The target was a ribonuclease H1 N-terminal domain-containing protein from Helotiales: MAKKNYYAVLCGYIAPAICTSWGIAQPLVSGYSGSVYKGFKTLDEAIEFMEAEGHLNHLFFRGSEEGERAPAKGDPRYFAVANGEHVGIYDYYESGAQNEIKNYSHACHKAFRSRHEAEGFIKEYQTTAELVVSSRQDEDNARTLDVLMGGLRLE

The starting binder was a nanobody: EVQLVESGGGLVQPGGSLRLSCAASGFTFSLYSMSWVRQAPGKGLEWIGRINANGDTRYNPSLKSLVTISRDNSKNTLYLQMNSLRAEDTATYYCARRKNVFTRTFYWGQGTTVTVSS

Structure prediction before any mutation:
């Protein structure tokens, strides 16, 4: 079964943009009030959608796992938690990944056939989330240092 | 339980160099961005820089030419190389990990003290 790996982001923290990975798209839209995005099975469909919406000059974020397929019955499965209570890769949903996401606001996770793909997904999420944090704070806040830090609290 | 333990601090003369280490445990070190932060006596926290899971670094612009952050994922260890140290670099140095990428809260250790004095 074909997997939707292409995301057209019309409204989000960084938009308009086409993303070739959920690990890239999710941080652009999750928690953004009024976000508008749509997933597609092919890049051409996402491009046609953006053109139809009048966005000929959109950004483009290409992930290393572009075109990867979801695990099918019988495939090995690695559950990547890119955002959750603990970031990591789990062999099982119910005894592993679920614990990290079920009570975590805006959790981001996805299953892969290999650990390498799962690692790539997590790292792409982190890179994209960092860009979102930087762009929001740079436009609204005083100092680049303060924006990059986001402030510190002792635990 | 997240644990971060800094080491390598001490007394150093102006112009000297020093490498600090941070041993990490209780999380998948290779998948997290790691930061260095310092606090001079009686001052607020000052961010030094961070290194992400891909090894890409970003630094406080005022310190960029004086510091280098690196990591060894096989040893779960974060490093801070400091050069051309000055008296104003006297501080407690902390390694830190954001609790998540969107938050301003961190795990950090007890720190290691660097004193730059003649």
């Amino acid at each position: 079964m074909a997997k939707k790996n292409y995301y057209a982001v019309l409204c989000g923290y960084i938009a308009p943009a086409i993303c070739t990975s959920w690990g890239i798209a999710q941080p652009l839209v999750s928690g953004y009030s009024g976000s508008v995005y749509k997933g597609f099975k092919t890049l051409d469909e996402a491009i046609e959608f953006m053109e139809a919406e009048g966005h000929l000059n959109h950004l483009f974020f290409r992930g290393s796992e572009e075109g990867e397929r979801a695990p099918a019955k019988g495939d090995p499965r690695y559950f990547a938690v890119a955002n959750g209570e603990h970031v990591g890769i789990y062999d099982y949903y119910e005894s592993g990944a679920q614990n990290e996401i079920k009570n975590y606001s805006h959790a981001c996770h996805k299953a892969f056939r290999s650990r390498h793909e799962a690692e790539g997904f997590i790292k792409e999420y982190q890179t994209t989330a960092e860009l979102v944090v930087s762009s929001r704070q740079d436009e609204d806040n005083a100092r680049t240092l303060d924006v990059l830090m986001g402030g510190l609290r002792l635990e | 339980e997240v644990q971060l333990v800094e080491s390598g601090g001490g007394l150093v003369q102006p112009g000297g160099s020093l490498r600090l280490s941070c041993a990490a445990s209780g999380f998948t070190f290779s998948l997290y961005s790691m930061s260095w932060v310092r606090q001079a006596p009686g001052k607020g926290l000052e961010w030094i820089g961070r290194i992400n899971a891909n090894g890409d670094t970003r630094y406080n612009p005022s310190l960029k030419s004086l510091v280098t952050i690196s990591r060894d994922n096989s040893k779960n260890t974060l490093y801070l190389q400091m050069n051309s140290l000055r008296a104003e670099d006297t501080a407690t140095y902390y390694c830190a990990r954001r609790k998540n990428v969107f938050t301003r809260t961190f795990y950090w250790g007890q720190g290691t003290t660097v004193t730059v004095s003649s």

The site centered on a helical stretch of the target from Ile122 to Ser134, which all three of the binder's complementarity-determining regions (CDRs) approached. Target loops contributed Val87 and Tyr104, while the target's C-terminal segment, including Leu148, Met149 and Leu152, lay against the nanobody framework. Numbering is sequential along each chain and follows no antibody scheme.

All structures were predicted, and every judgment of binding was computed from them rather than measured. Each step mutated the template, meaning the best design up to that point.

The first step put tyrosine in place of Val101, a CDR3 residue that rested on target Ala129. The variant was predicted to bind worse. It had no reliable pose, so its contacts could not be read, but a phenol ring may have been too bulky so near the helix.

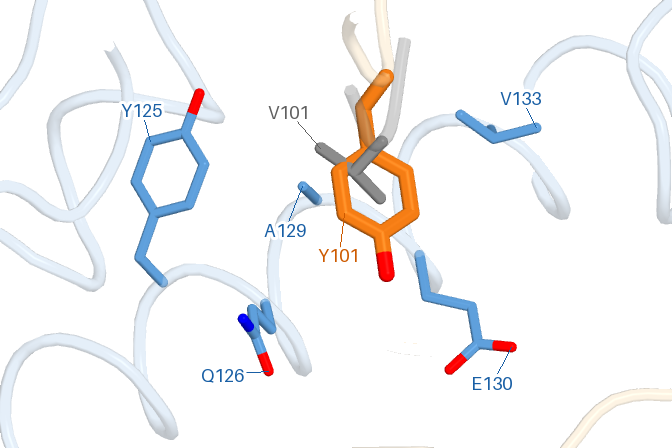
Tyrosine (orange) in place of binder Val101 (gray), with target residues in blue, including Gln126, Ala129 and Glu130. Throughout, dashed lines are the polar contacts of just the one model drawn; only those that persist from model to model count as bonds in the text.

Next came proline in place of Asn52 in CDR2, where the asparagine only grazed target Thr127 and Glu130. Predicted binding was essentially unchanged, and the template was kept. Proline settled against Glu130, and in a shifted pose CDR3 gained backbone hydrogen bonds to target Tyr104 and Arg136. Packing was lost at target Ile122, Lys123 and Ala129, so gains and losses probably cancelled.

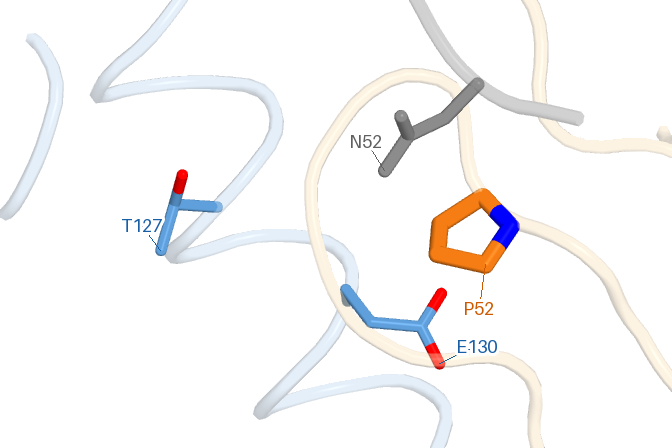
Proline in place of binder Asn52, with target Thr127 and Glu130.

Phenylalanine in place of Arg58 altered a CDR2 residue that had hydrogen-bonded to target Ser134. The calculation disfavored it and gave no dependable complex. A phenyl ring offers neither a charge nor a hydrogen-bond donor, and either might have been missed.

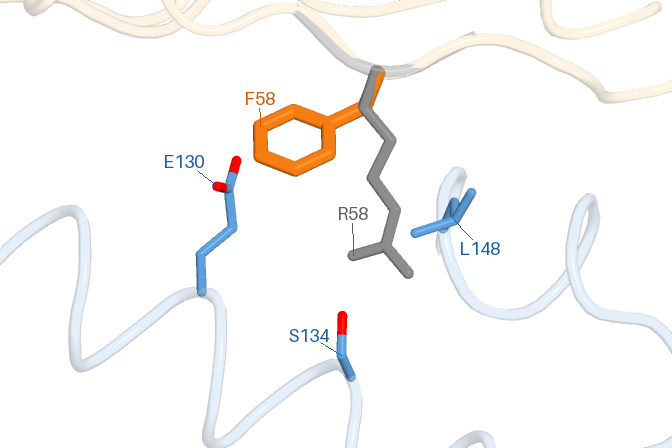
Phenylalanine in place of binder Arg58, laid onto the template's pose, with target Glu130, Ser134 and Leu148.

The same contact with target Ser134 was at stake with tyrosine in place of Arg58. This variant was expected to be a weaker binder, and its placement was uncertain. A hydroxyl apparently could not substitute for arginine's reach or positive charge.

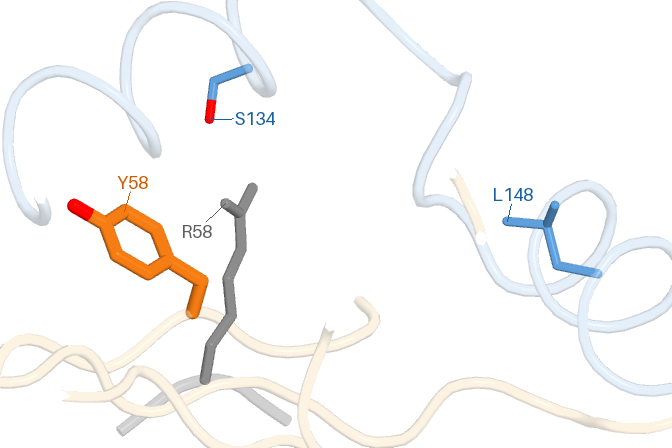
Tyrosine in place of binder Arg58, with target Ser134 and Leu148.

The fifth step combined alanine in place of Tyr32 in CDR1 with histidine in place of Arg104 in CDR3. The tyrosine had leaned on target Val87 and hydrogen-bonded to its backbone; the arginine had brushed target Gln137, Asp146 and Gly150 through Leu152. The pair was predicted to bind more weakly. No trustworthy pose emerged, and although losing the ring at Val87 was a plausible cost, the two effects could not be separated.

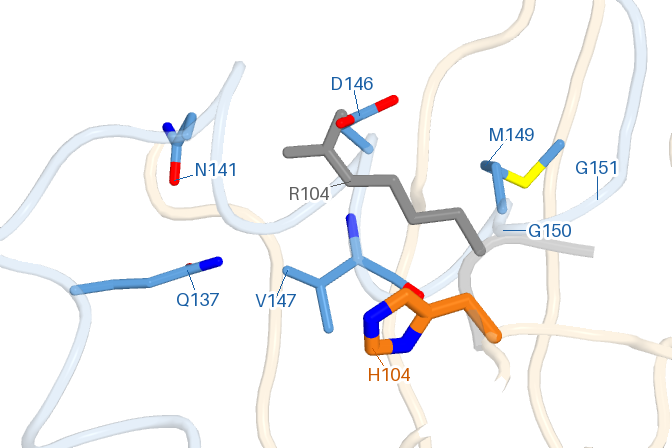
Histidine in place of binder Arg104, with target Gln137, Asp146, Gly150 and Gly151.

Leucine was then put in place of Arg98, a CDR3 residue without a consistent partner on the target. The result was disfavored by the calculation, with no settled binding mode. The template's contacts did not explain this; the arginine may have supported the loop's shape or supplied useful charge.

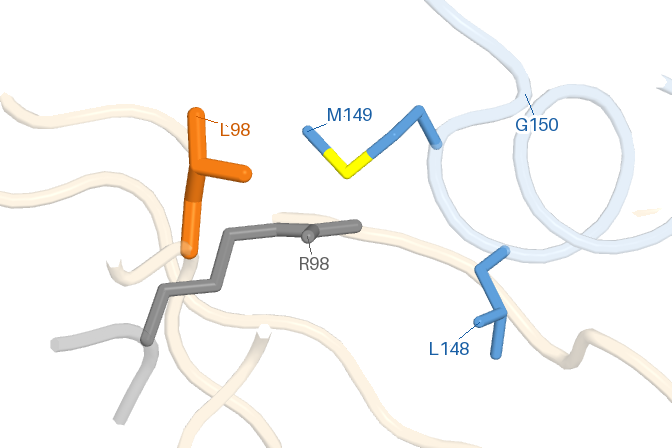
Leucine in place of binder Arg98, with target Leu148, Met149 and Gly150.

Serine in place of Arg98 was paired with proline in place of Arg104. Of these arginines, only the second had shown even light contact, mostly with the target's C-terminal segment. Weaker binding was predicted, and the binder could not be positioned with confidence. Removing positive charge or constraining the CDR3 backbone could each have contributed.

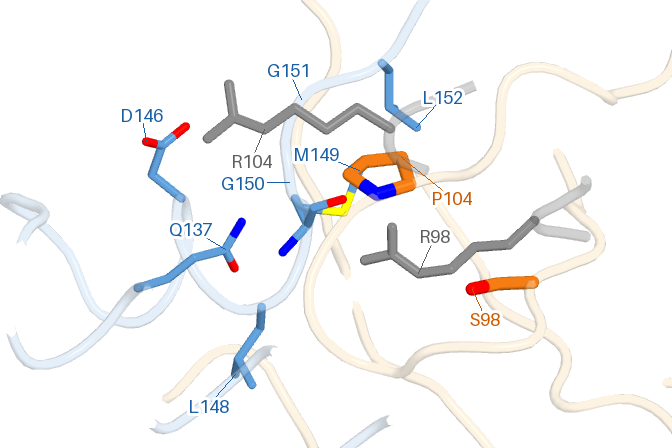
Serine in place of binder Arg98 and proline in place of Arg104, laid onto the template's pose, with target Gln137, Asp146 and Leu152.

The eighth step placed leucine in place of Val101, opposite target Ala129. This design was predicted to bind worse and lacked a reliable pose. Taken with the tyrosine result, it suggested that the position had little room beyond a compact, beta-branched side chain.

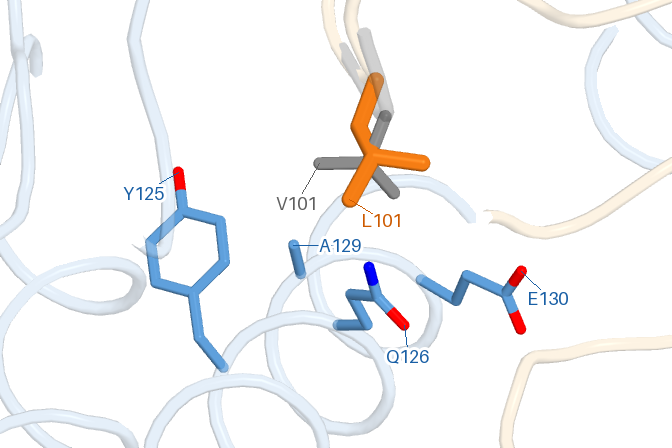
Leucine in place of binder Val101, with target Tyr125, Gln126, Ala129 and Glu130.

Tyrosine in place of Arg104 changed, on its own, the binder residue that skimmed target Gln137 and Asp146. The calculation disfavored the mutation and left its contacts unresolved. A flexible cation perhaps suited the neighborhood of the aspartate better than a neutral ring.

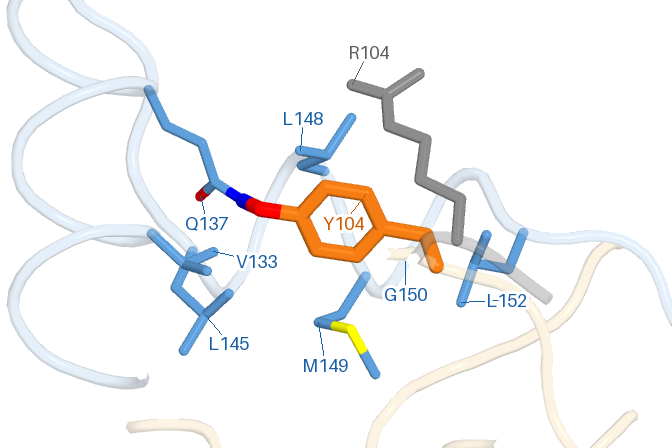
Tyrosine in place of binder Arg104, with target Gln137, Met149, Gly150 and Leu152.

In CDR1, phenylalanine went in place of Leu31, which had touched target Val87 and Ile122 and made a backbone hydrogen bond to Gln126. The variant was predicted to bind more tightly and became the template. The ring kept Val87 and Ile122 and extended over target Gly88, Ile89, Glu119 and Lys123, probably filling the space between strand and helix more completely. Binder Asn100 gained a hydrogen bond to target Asn83 and binder Val101 reached target Glu130, while binder Tyr32 lost its hydrogen bond to Val87.

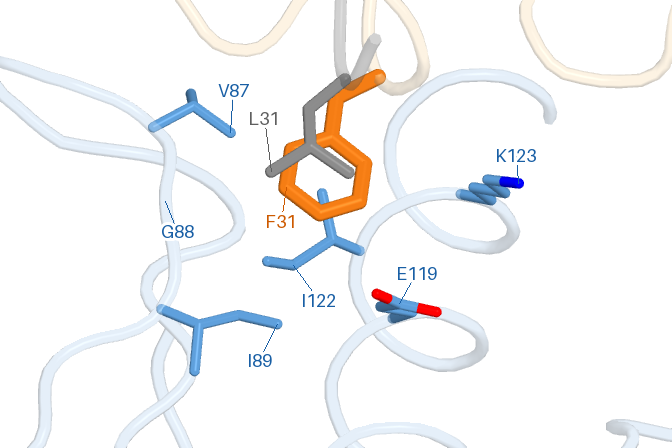
Phenylalanine in place of binder Leu31, with target Val87, Gly88, Ile89, Glu119, Ile122 and Lys123.

On this template, proline was put in place of Asn54, a CDR2 residue now in only glancing contact with target Lys123 and Thr127. It was expected to give a weaker binder. Proline retained just a faint touch on Thr127, while binder Phe106 picked up target Met149. These small changes explained little, though proline may have strained the loop.

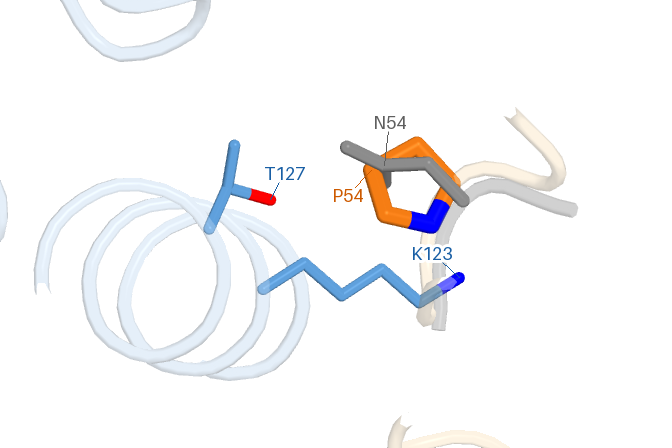
Proline in place of binder Asn54, with target Lys123 and Thr127.

The twelfth step joined histidine in place of Arg50 with tyrosine in place of Arg98. Arg50, in CDR2, had formed a salt bridge with target Glu130, whereas Arg98 still had no regular contact. The variant was predicted to bind far worse, and no credible pose was found. Histidine, being shorter and mostly neutral, was unlikely to sustain the bridge, but the mutation at 98 may have shared the blame.

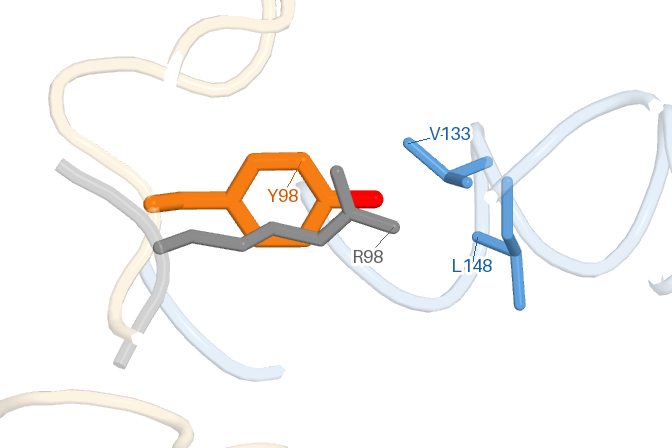
Tyrosine in place of binder Arg98, with target Val133 and Leu148.

Tryptophan in place of Phe102 enlarged a CDR3 ring that lay on target Tyr125, Ala129 and Val133. The calculation favored it, and it was carried forward with Phe31. The indole kept those partners, added target Pro27 and Val132, and hydrogen-bonded to Tyr125. Its broader face and polar NH likely outweighed the loss of contact between target Val87 and binder Phe31 and Tyr32.

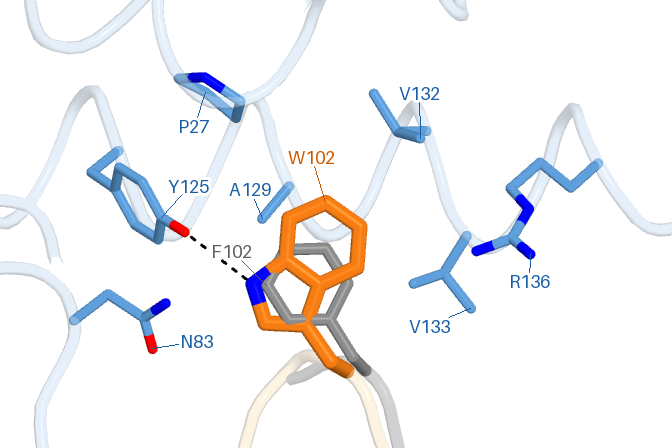
Tryptophan in place of binder Phe102, with target Pro27, Tyr125, Ala129, Val132 and Val133.

Aspartate in place of Thr28 then accompanied isoleucine in place of Asn54. The CDR1 threonine had no persistent contact, and the asparagine scarcely reached target Thr127. This design was expected to be a stronger binder, and both mutations entered the template. Isoleucine sat against Thr127, plausibly matching its methyl group, while aspartate lightly touched target Val87 through Ile89. The pose also shifted, bringing binder Phe31 and Tyr32 back onto Val87. Neither mutation could be credited alone.

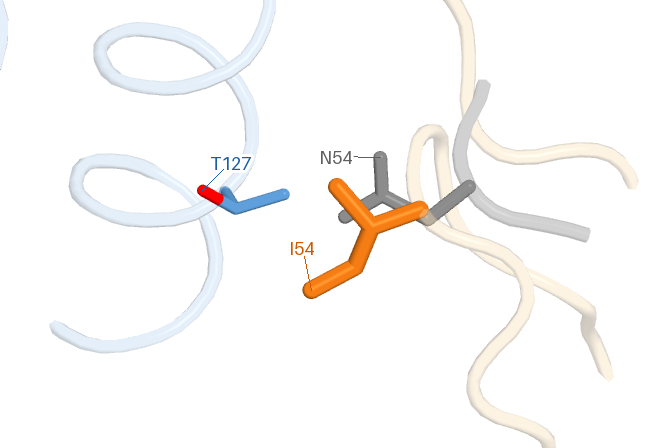
Isoleucine in place of binder Asn54, with target Thr127.

Another step set tyrosine in place of Ile54 and asparagine in place of Lys99. The isoleucine had covered target Thr127, and the CDR3 lysine had lain against target Glu155 in a salt bridge. Binding was predicted to be weaker. Tyrosine reached target Lys123 as well as Thr127, but asparagine found no lasting partner, and the shifted pose drew CDR1 off target Val87 and Gly88. The lost charge pair was a likely cost, although the larger ring might also have displaced the binder.

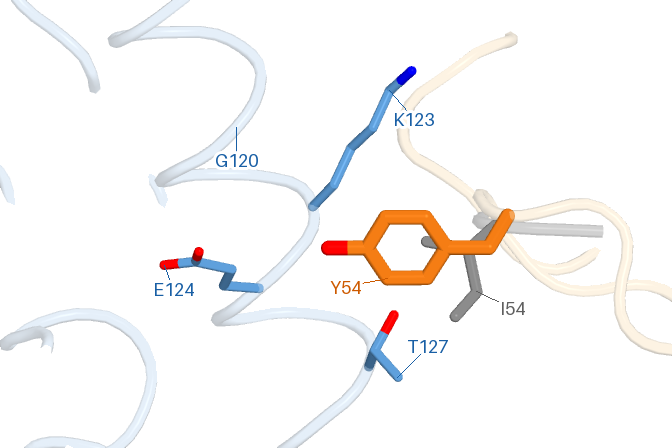
Tyrosine in place of binder Ile54, with target Gly120, Lys123, Glu124 and Thr127.

Leucine in place of Phe31 was combined with valine in place of Arg104. The phenylalanine had spanned the target's strand and helix, and the arginine by now rested on target Asp146. The calculation strongly disfavored the pair. In an altered pose, leucine held the helix but lost target Val87, Gly88 and Ile89, while valine left Asp146 and only grazed target Val147 and Leu152. Both losses probably mattered, given the earlier single mutations at these positions.

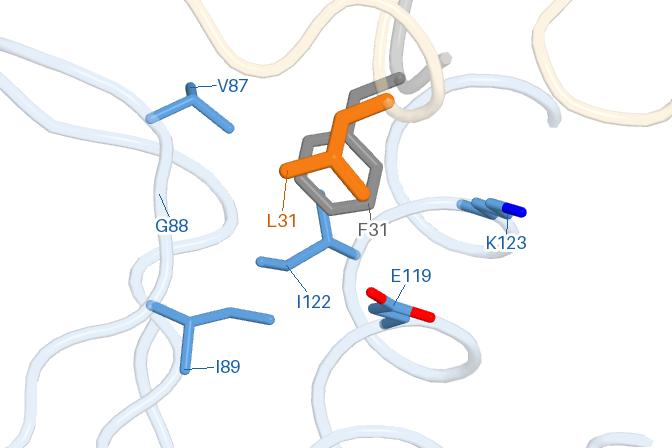
Leucine in place of binder Phe31, with target Val87, Gly88, Ile89, Glu119, Ile122 and Lys123.

The best design overall carried Asp28, Phe31, Ile54 and Trp102: EVQLVESGGGLVQPGGSLRLSCAASGFDFSFYSMSWVRQAPGKGLEWIGRINAIGDTRYNPSLKSLVTISRDNSKNTLYLQMNSLRAEDTATYYCARRKNVWTRTFYWGQGTTVTVSS

It was predicted to bind far better than the starting nanobody, with moderate confidence in the modelled interface.

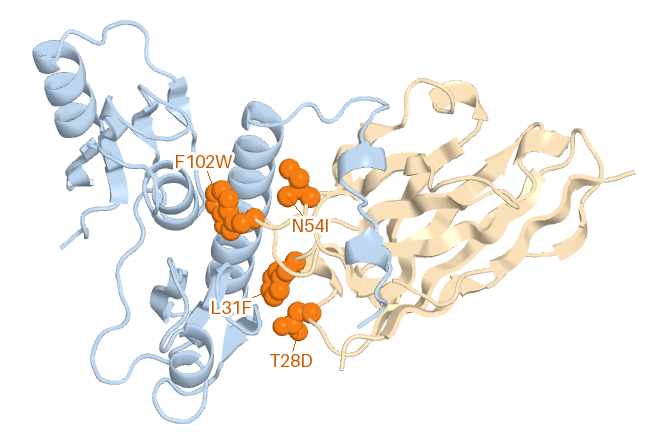
The final complex, with the target pale blue, the binder pale orange and the side chains that differ from the start as orange spheres.

Against this target, the predictions favored large aromatic side chains at two binder positions: phenylalanine at 31, bridging target Ile89 and Ile122, and tryptophan at 102, covering the helix from target Tyr125 to Val133. Isoleucine at 54, against target Thr127, was favored together with aspartate at 28. Hydrophobic framework residues Leu45, Trp47 and Trp108 held the target's C-terminal segment, though they were never varied.

The predictions also favored keeping the binder's basic residues. In the final model, Arg50, Arg58, Arg98 and Lys99 formed salt bridges with target Glu130, Glu139, Asp146 and Glu155, respectively, and Arg104 lay on Asp146, although Arg98 also sat near the like charge of target Arg143. Every variant that replaced any of these was disfavored, often alongside a second mutation. The other changes to avoid, by the same calculations, were proline at 54 and enlarging valine at 101 to leucine or tyrosine.